How does a small helical protein hold on to a surface where charged side chains lie among nonpolar ones? It has to cover the oily patches while accommodating the charges beside them. The target here is a bacterial transcriptional regulator of the Rrf2 family, and the binder is an 81-residue minibinder that meets it with two helices. All structures and outcomes below are model predictions, and none comes from an experiment.

Target sequence: MRMSEAVEWGVHCCSLLTHLSGDETLRGAELAAFFELPPAYLSKHLRSLARAGVLEATSGPGGGYRLAKPPQEVSLLDVVRAIEGAESTFRCTEIRQRGPSGVSAASYRRPCGIATAMWRAEAAWEAELTRTSIADVSSMGNREVSAEQRRLAATWIRATARRRVQKRYLSAAE

Starting binder, the first lead: GPPTPFDRAVLRAAEAIERRYERDLREARRALRELDDDDDDDDDDRERRRQLREQIAFIRESLIWDRRKLPAIYAYLAERQ

Computed backbone of the complex, before any changes:
Amino acid sequence: MRMSEAVEWGVHCCSLLTHLSGDETLRGAELAAFFELPPAYLSKHLRSLARAGVLEATSGPGGGYRLAKPPQEVSLLDVVRAIEGAESTFRCTEIRQRGPSGVSAASYRRPCGIATAMWRAEAAWEAELTRTSIADVSSMGNREVSAEQRRLAATWIRATARRRVQKRYLSAAE
Amino acid sequence: GPPTPFDRAVLRAAEAIERRYERDLREARRALRELDDDDDDDDDDRERRRQLREQIAFIRESLIWDRRKLPAIYAYLAERQ
């Protein structure tokens, strides 16, 4: 089993988004610029994260991405499944039906012992990923970078993050 | 013999993941029903409905794989006793 580069950047994006307030967003292009990634590459994965309910996407003026849930409720497994899919990386291909020893599919009501052993290993890996939240990752990152790096990131976020557009400006009373 | 402490911890964690998805599915379905009951239907409501439907589909896909794997793991461990 492997964790793709896309999952790594998904985790980095989620960690950066923890620094937004509840009404702030960052656009996909802004996230791509911060990490120096191709926008089209990152856009695909941001959409996958939104489809899975990890991110919330809003359109229109002031639109963009933010975390859909509190950071402590978003696990590393959530990011992996959003980007790579929930389908098992080991698939039982019913190899018992092939070759000289093969029998009909009706004879195999349960997955083979090989698939089951591999799924047990996969479940252990998934259990470990569930133990680490995006809040945990963000906290580790804050301890690992210099005060100067944190100030630069905070300045960038302040200059770049957008609030969702509200119709109160259109009111004459306001 | 009985499953190891490690095997028990793995199975408990996997069951907790599945229970969380079941909870999230119920919450998403409830939110969708509340939007359908609301007479105020604008572009934001249509976009929110679409997002909830996509999330429901994602969770259902995830549960299909979890529900296949967990019983097989239990049966495997029981056979090794």

Problem. In the binder's second helix, what follows from changing lysine 69 to tryptophan and leucine 77 to aspartate?

Solution. The predicted effect is strongly negative, and both changes are dropped. Binder Lys69 lies against target Trp119 and, although near Arg81, forms salt bridges with Glu122 and Glu126, whereas binder Leu77 only grazes target Arg120. The variant cannot be placed reliably. Losing the salt bridges is a plausible cause, but this step cannot separate the two changes.

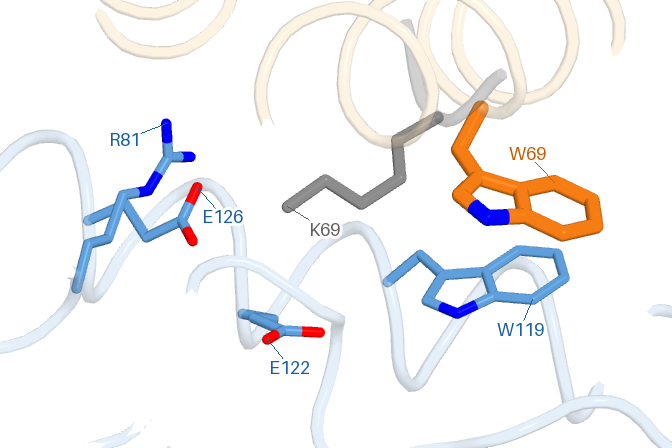
Binder lysine 69 to tryptophan by target Arg81, Trp119, Glu122 and Glu126, with the old side chain gray, the new one orange and target residues blue. Each close-up shows one of several predicted models, with close polar atoms joined by dashes; the text goes by what most predictions agree on, which may be fewer bonds.

Problem. What if the only change is leucine 77 to glycine?

Solution. Again the predicted effect is strongly negative, with no trustworthy binding arrangement. The faint contact with target Arg120 hardly explains this. Glycine makes a backbone flexible and may weaken the helix.

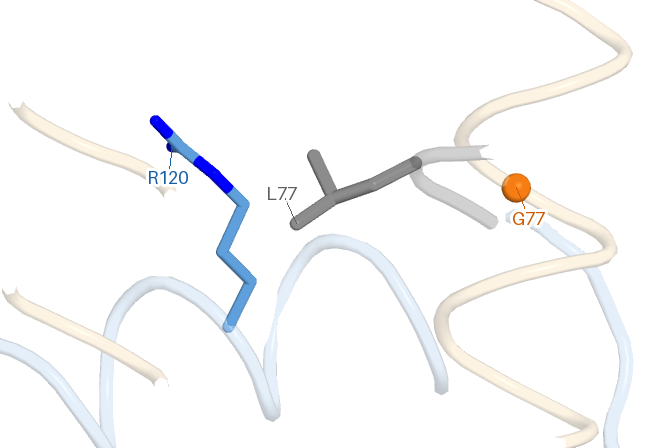
Binder leucine 77 to glycine, overlaid on the earlier pose, with target Arg120.

Problem. How does the design fare with isoleucine 17 to arginine in the first helix and alanine 72 to phenylalanine in the second?

Solution. The predicted effect is neutral, so the lead stays. Binder Ile17 rests on target Leu77 and Thr130. Arginine keeps the first contact, hydrogen-bonds to Thr130 and pairs with Glu126, but approaches the like-charged Arg81. Binder Phe72 adds target Ala115 to alanine's contacts with Pro111 and Trp119. Neighboring contacts also shift, and gains and losses may cancel.

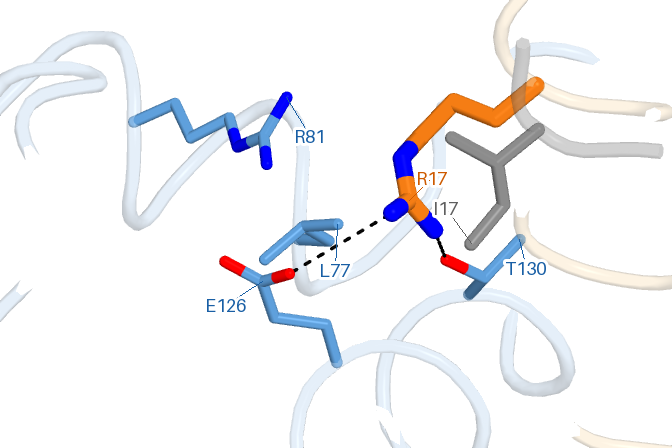
Binder isoleucine 17 to arginine, with target Leu77, Arg81, Glu126 and Thr130.

Problem. What does changing lysine 69 to arginine do?

Solution. This step is neutral in the prediction and is not kept. Arginine reproduces lysine's contacts with target Trp119, Glu122 and Glu126, and is likewise close to Arg81. Either long, positively charged side chain appears to suit this spot.

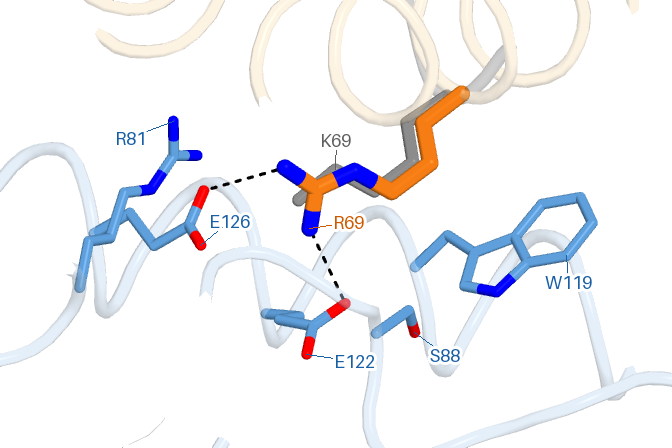
Binder lysine 69 to arginine, with target Arg81, Ser88, Trp119, Glu122 and Glu126.

Problem. What about leucine 77 to aspartate by itself?

Solution. The predicted effect is negligible, and leucine stays. Aspartate skims target Arg120 just as leucine does. This points to tryptophan at binder position 69 as the likely trouble in the first step, and suggests that glycine's problem is not the loss of a nonpolar contact.

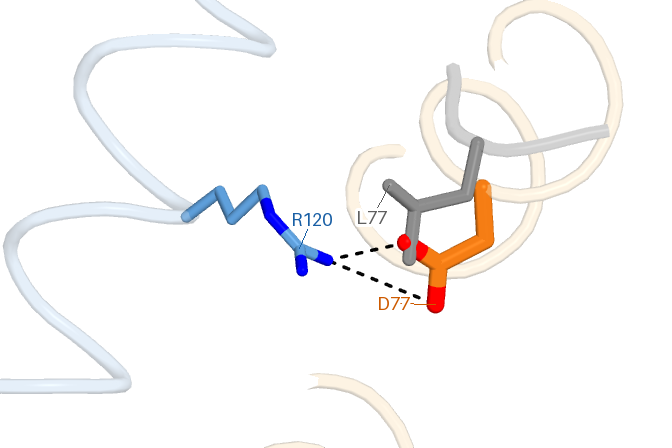
Binder leucine 77 to aspartate, with target Arg120.

Problem. In the first helix, what comes of changing arginine 20 to glutamate?

Solution. The predicted effect is neutral, leaving the lead in place. Binder Arg20 pairs with target Asp78 while lying near the positive target Lys69. With glutamate, the binder docks differently and the new side chain pairs with target Arg27 and Arg162. The tie therefore does not show that both charges suit the original site.

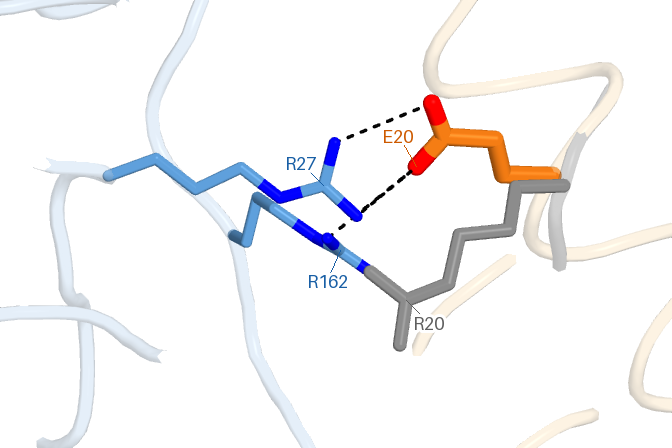
Binder arginine 20 to glutamate, with the old binder laid onto the new pose and target Arg27 and Arg162 drawn.

Problem. How do alanine 72 to valine and leucine 77 to isoleucine perform together?

Solution. Their predicted effect is neither positive nor negative, and neither is retained. Binder Val72 adds target Thr116 to the contacts with Pro111 and Trp119, while binder Ile77 has no lasting partner. Binder Ile73 loses its hold on target Trp119 and Arg120, perhaps offsetting the gain.

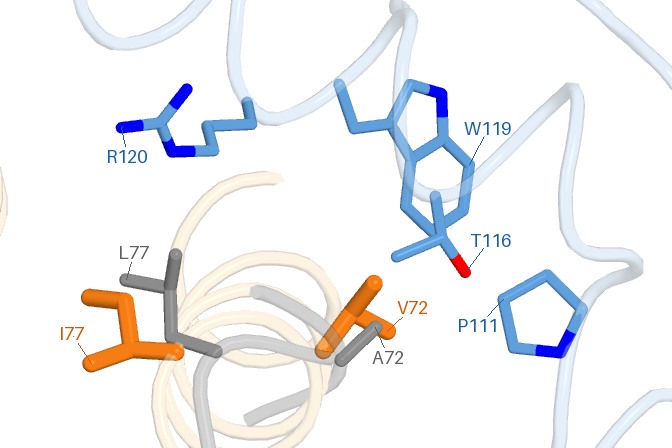
Binder alanine 72 to valine and leucine 77 to isoleucine, with target Pro111, Thr116, Trp119 and Arg120.

Problem. What happens when the first helix has aspartate 24 changed to tryptophan?

Solution. The predicted effect is positive, and this design becomes the current lead. Aspartate scarcely reaches target Lys69, whereas tryptophan lies against both Lys69 and Asp78. Charged side chains have hydrocarbon portions too, and a broad ring covering them plausibly extends the interface. Binder Tyr21 also switches its hydrogen bond from target Arg81 to Asp78, and binder Arg20 is no longer close to target Lys69.

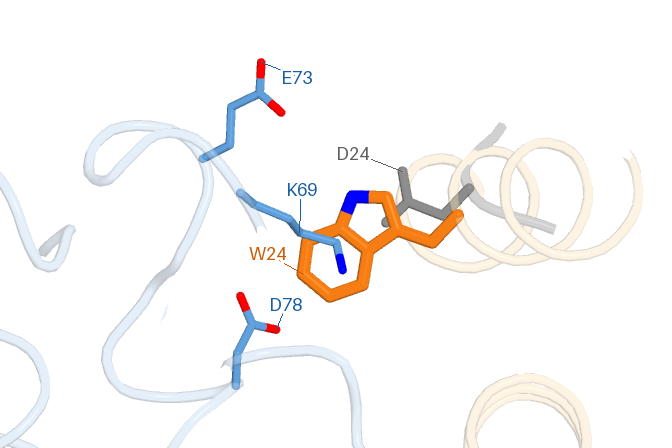
Binder aspartate 24 to tryptophan, with target Lys69, Glu73 and Asp78.

Problem. With Trp24 carried forward, what results from phenylalanine 58 to tryptophan and alanine 72 to proline, both in the second helix?

Solution. A large negative effect is predicted, and both are discarded. In the current lead, binder Phe58 nestles against target Ala52, Arg81 and Ala82, and binder Ala72 against Thr116 and Trp119. The variant has no dependable placement. Tryptophan may be too large, or proline may disrupt the helix by removing a backbone hydrogen bond; neither is tested alone.

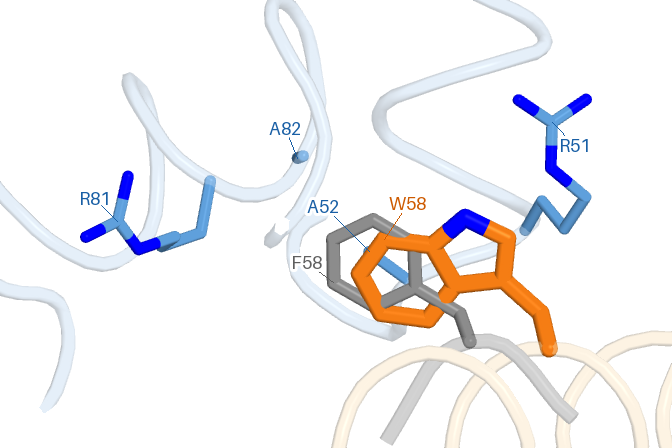
Binder phenylalanine 58 to tryptophan, with target Arg51, Ala52, Arg81 and Ala82.

Problem. What is the result of proline 2 to glycine, in the opening loop, with leucine 70 to isoleucine, in the second helix?

Solution. Here the predicted effect is positive, and both changes enter the current lead. Neither position touches the target consistently, before or after. Elsewhere, binder Glu61 gains contact with target Ala86 and binder Trp65 with Arg91, while binder Ile73 leaves Ala123. A subtle repositioning is possible, but the contacts give no clear cause, and neither change can be credited alone.

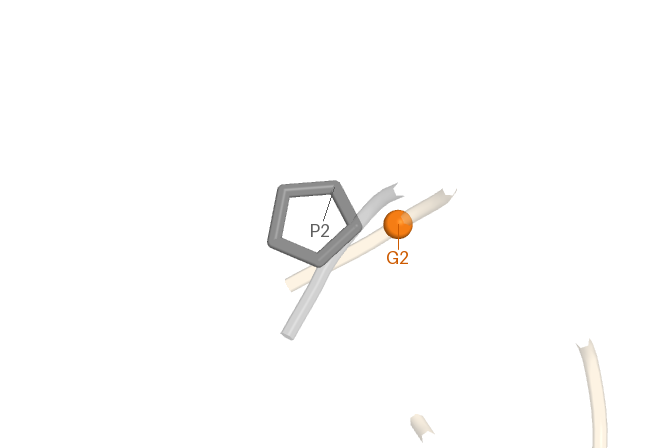
Binder proline 2 to glycine, with no target residue near enough to draw.

Problem. What do leucine 11 to phenylalanine, in the first helix, and alanine 75 to glutamate, in the second, do to this lead?

Solution. The pair has a negative predicted effect and is set aside. Binder position 11 stays off the target, and Glu75, unlike alanine, just brushes target Arg110. Binder Asp44 gains a salt bridge to target Arg164, but binder Glu61 and Tyr76 lose their contacts with target Ala86 and Ala117. The harm may be indirect.

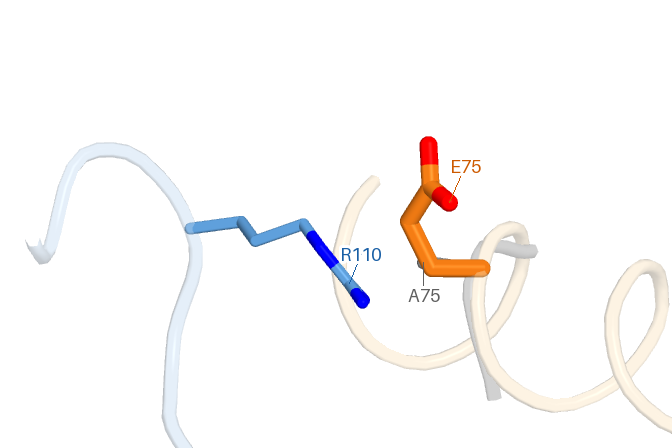
Binder alanine 75 to glutamate, with target Arg110.

Problem. Within the second helix, how do glutamate 54 to tyrosine and glutamate 61 to isoleucine fare?

Solution. The predicted effect is sharply negative, so the glutamates remain. Binder Glu54 rests on target Arg51, and binder Glu61 on Ala86, near the like-charged Glu87. Removing that repulsion might seem helpful, yet no convincing complex emerges. These positions may prefer polar side chains, though either change could be responsible.

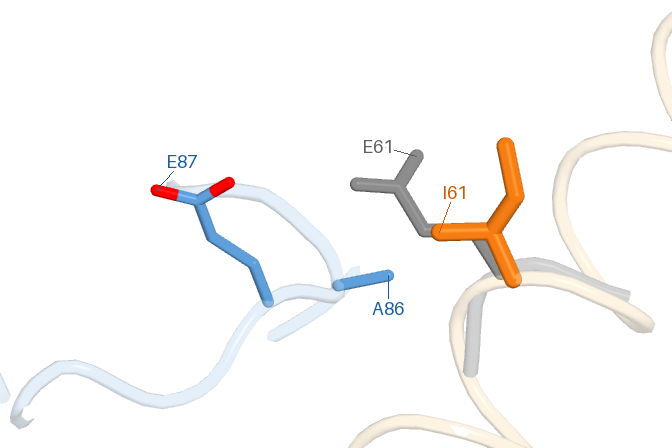
Binder glutamate 61 to isoleucine, overlaid on the earlier pose, with target Ala86 and Glu87.

Problem. In the same helix, what follows from serine 62 to glutamine?

Solution. The prediction is of a negative effect, and serine stays. Serine lightly touches target Arg81 and Ala86, while glutamine presses on Ala86 and hydrogen-bonds to its backbone. However, binder Phe58 and Glu61 both lose contact with Ala86, and binder Tyr21 no longer packs against target Asp78. The longer side chain seems to displace its neighbors at a cost that the new bond does not repay.

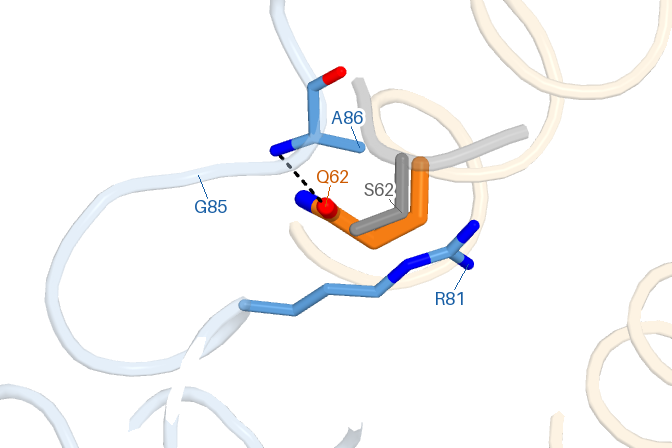
Binder serine 62 to glutamine, with target Arg81, Gly85 and Ala86.

Problem. One turn further along, what does aspartate 66 to asparagine do?

Solution. Its predicted effect is negative, and it is not adopted. Binder Asp66 forms a salt bridge with target Arg81 while close to the negative Glu126. Asparagine, similar in shape but uncharged, hardly touches Arg81. The salt bridge apparently outweighs the nearby repulsion.

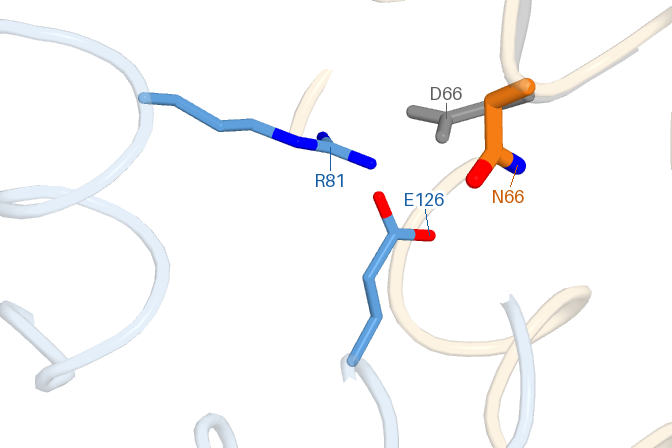
Binder aspartate 66 to asparagine, with target Arg81 and Glu126.

Problem. What about isoleucine 17 to phenylalanine together with arginine 80 to glutamate, near the binder's end?

Solution. Together they have a negative predicted effect, so the current lead stands. Binder Phe17 keeps isoleucine's contacts with target Leu77 and Thr130 but trades Glu126 for Arg81. Binder Glu80 removes a like-charge approach to target Arg120 without finding a partner. The binder's contacts with target Ala86 and Ala117 from Glu61 and Tyr76 disappear, suggesting a shifted fit that cannot be assigned to either change.

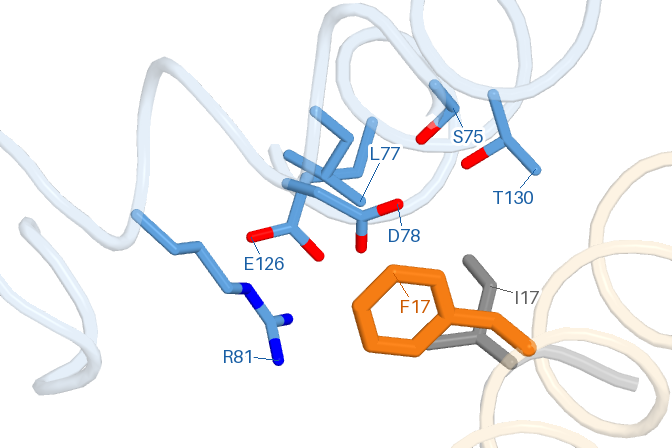
Binder isoleucine 17 to phenylalanine, with target Ser75, Leu77, Asp78, Arg81, Glu126 and Thr130.

Problem. Early in the first helix, how does aspartate 7 to glutamate fare?

Solution. The predicted effect is neutral, and aspartate is retained. Binder Asp7 forms a salt bridge with target Arg120 that the longer glutamate does not maintain. This pairing appears to matter less than the one made by binder Asp66.

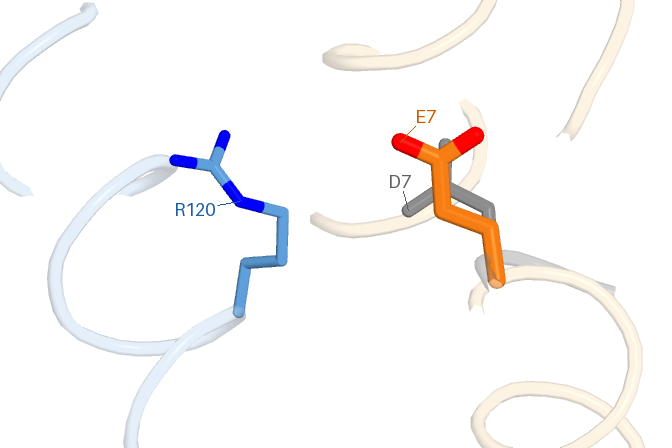
Binder aspartate 7 to glutamate, with target Arg120.

Problem. In the loop between the helices, what comes of aspartate 42 to asparagine?

Solution. No appreciable effect is predicted, and the lead is unchanged. Neither side chain has a stable partner on the target, which probably makes this charge dispensable.

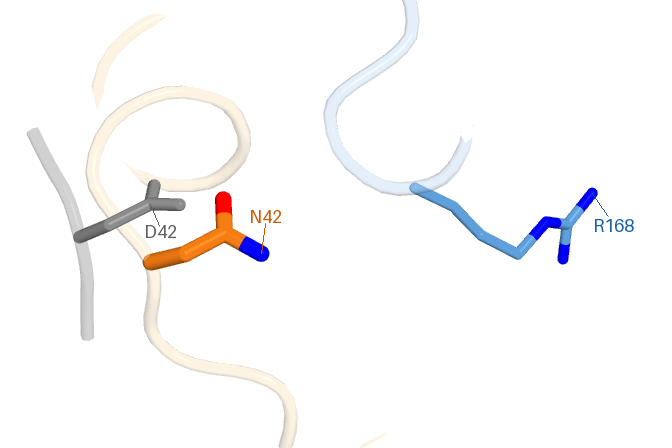
Binder aspartate 42 to asparagine, with target Arg168.

Problem. Near the start of the second helix, what does aspartate 45 to serine do?

Solution. The predicted effect is again neutral, and the change is left out. Both aspartate and serine stay clear of the target, so there is presumably little to gain or lose.

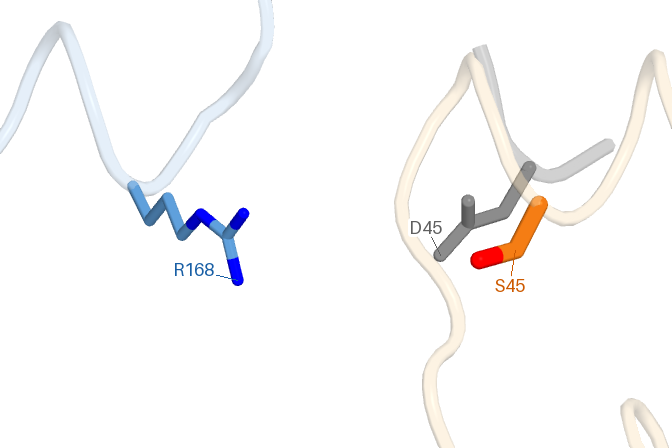
Binder aspartate 45 to serine, with target Arg168.

The best design overall carries aspartate 24 to tryptophan, proline 2 to glycine and leucine 70 to isoleucine. Its predicted improvement over the start is large, and its interface is modelled with confidence.

Final sequence: GGPTPFDRAVLRAAEAIERRYERWLREARRALRELDDDDDDDDDDRERRRQLREQIAFIRESLIWDRRKIPAIYAYLAERQ

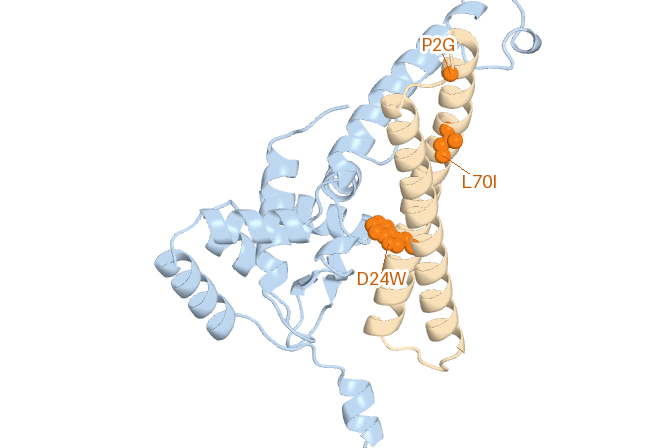
The final complex, with the target pale blue, the binder pale orange and side chains that differ from the start as orange spheres.

The predictions favor a binder that combines nonpolar packing with well-placed charges. On its first helix, Phe6, Val10, Ala13 and Ile17 cover target Ala123, Ala124, Ala127, Leu77 and Thr130. Binder Arg20 and Tyr21 engage target Asp78, and a large aromatic at position 24 is favored over aspartate against target Lys69 and Asp78. On the second helix, Phe58 lies on target Ala52, Arg81 and Ala82, Trp65 covers the loop around Glu87, and Ala72, Ile73 and Tyr76 meet the stretch from Thr116 to Arg120.

Between these patches, the predictions favor a small side chain at binder position 62, a negative charge at 66 for target Arg81, and lysine or arginine at 69 for target Glu122 and Glu126. They argue against glutamine at 62, asparagine at 66, glycine at 77 and probably tryptophan at 69. Proline at 72, tryptophan at 58 and replacing the binder's glutamates at 54 and 61 also call for caution, though these are tested only in pairs.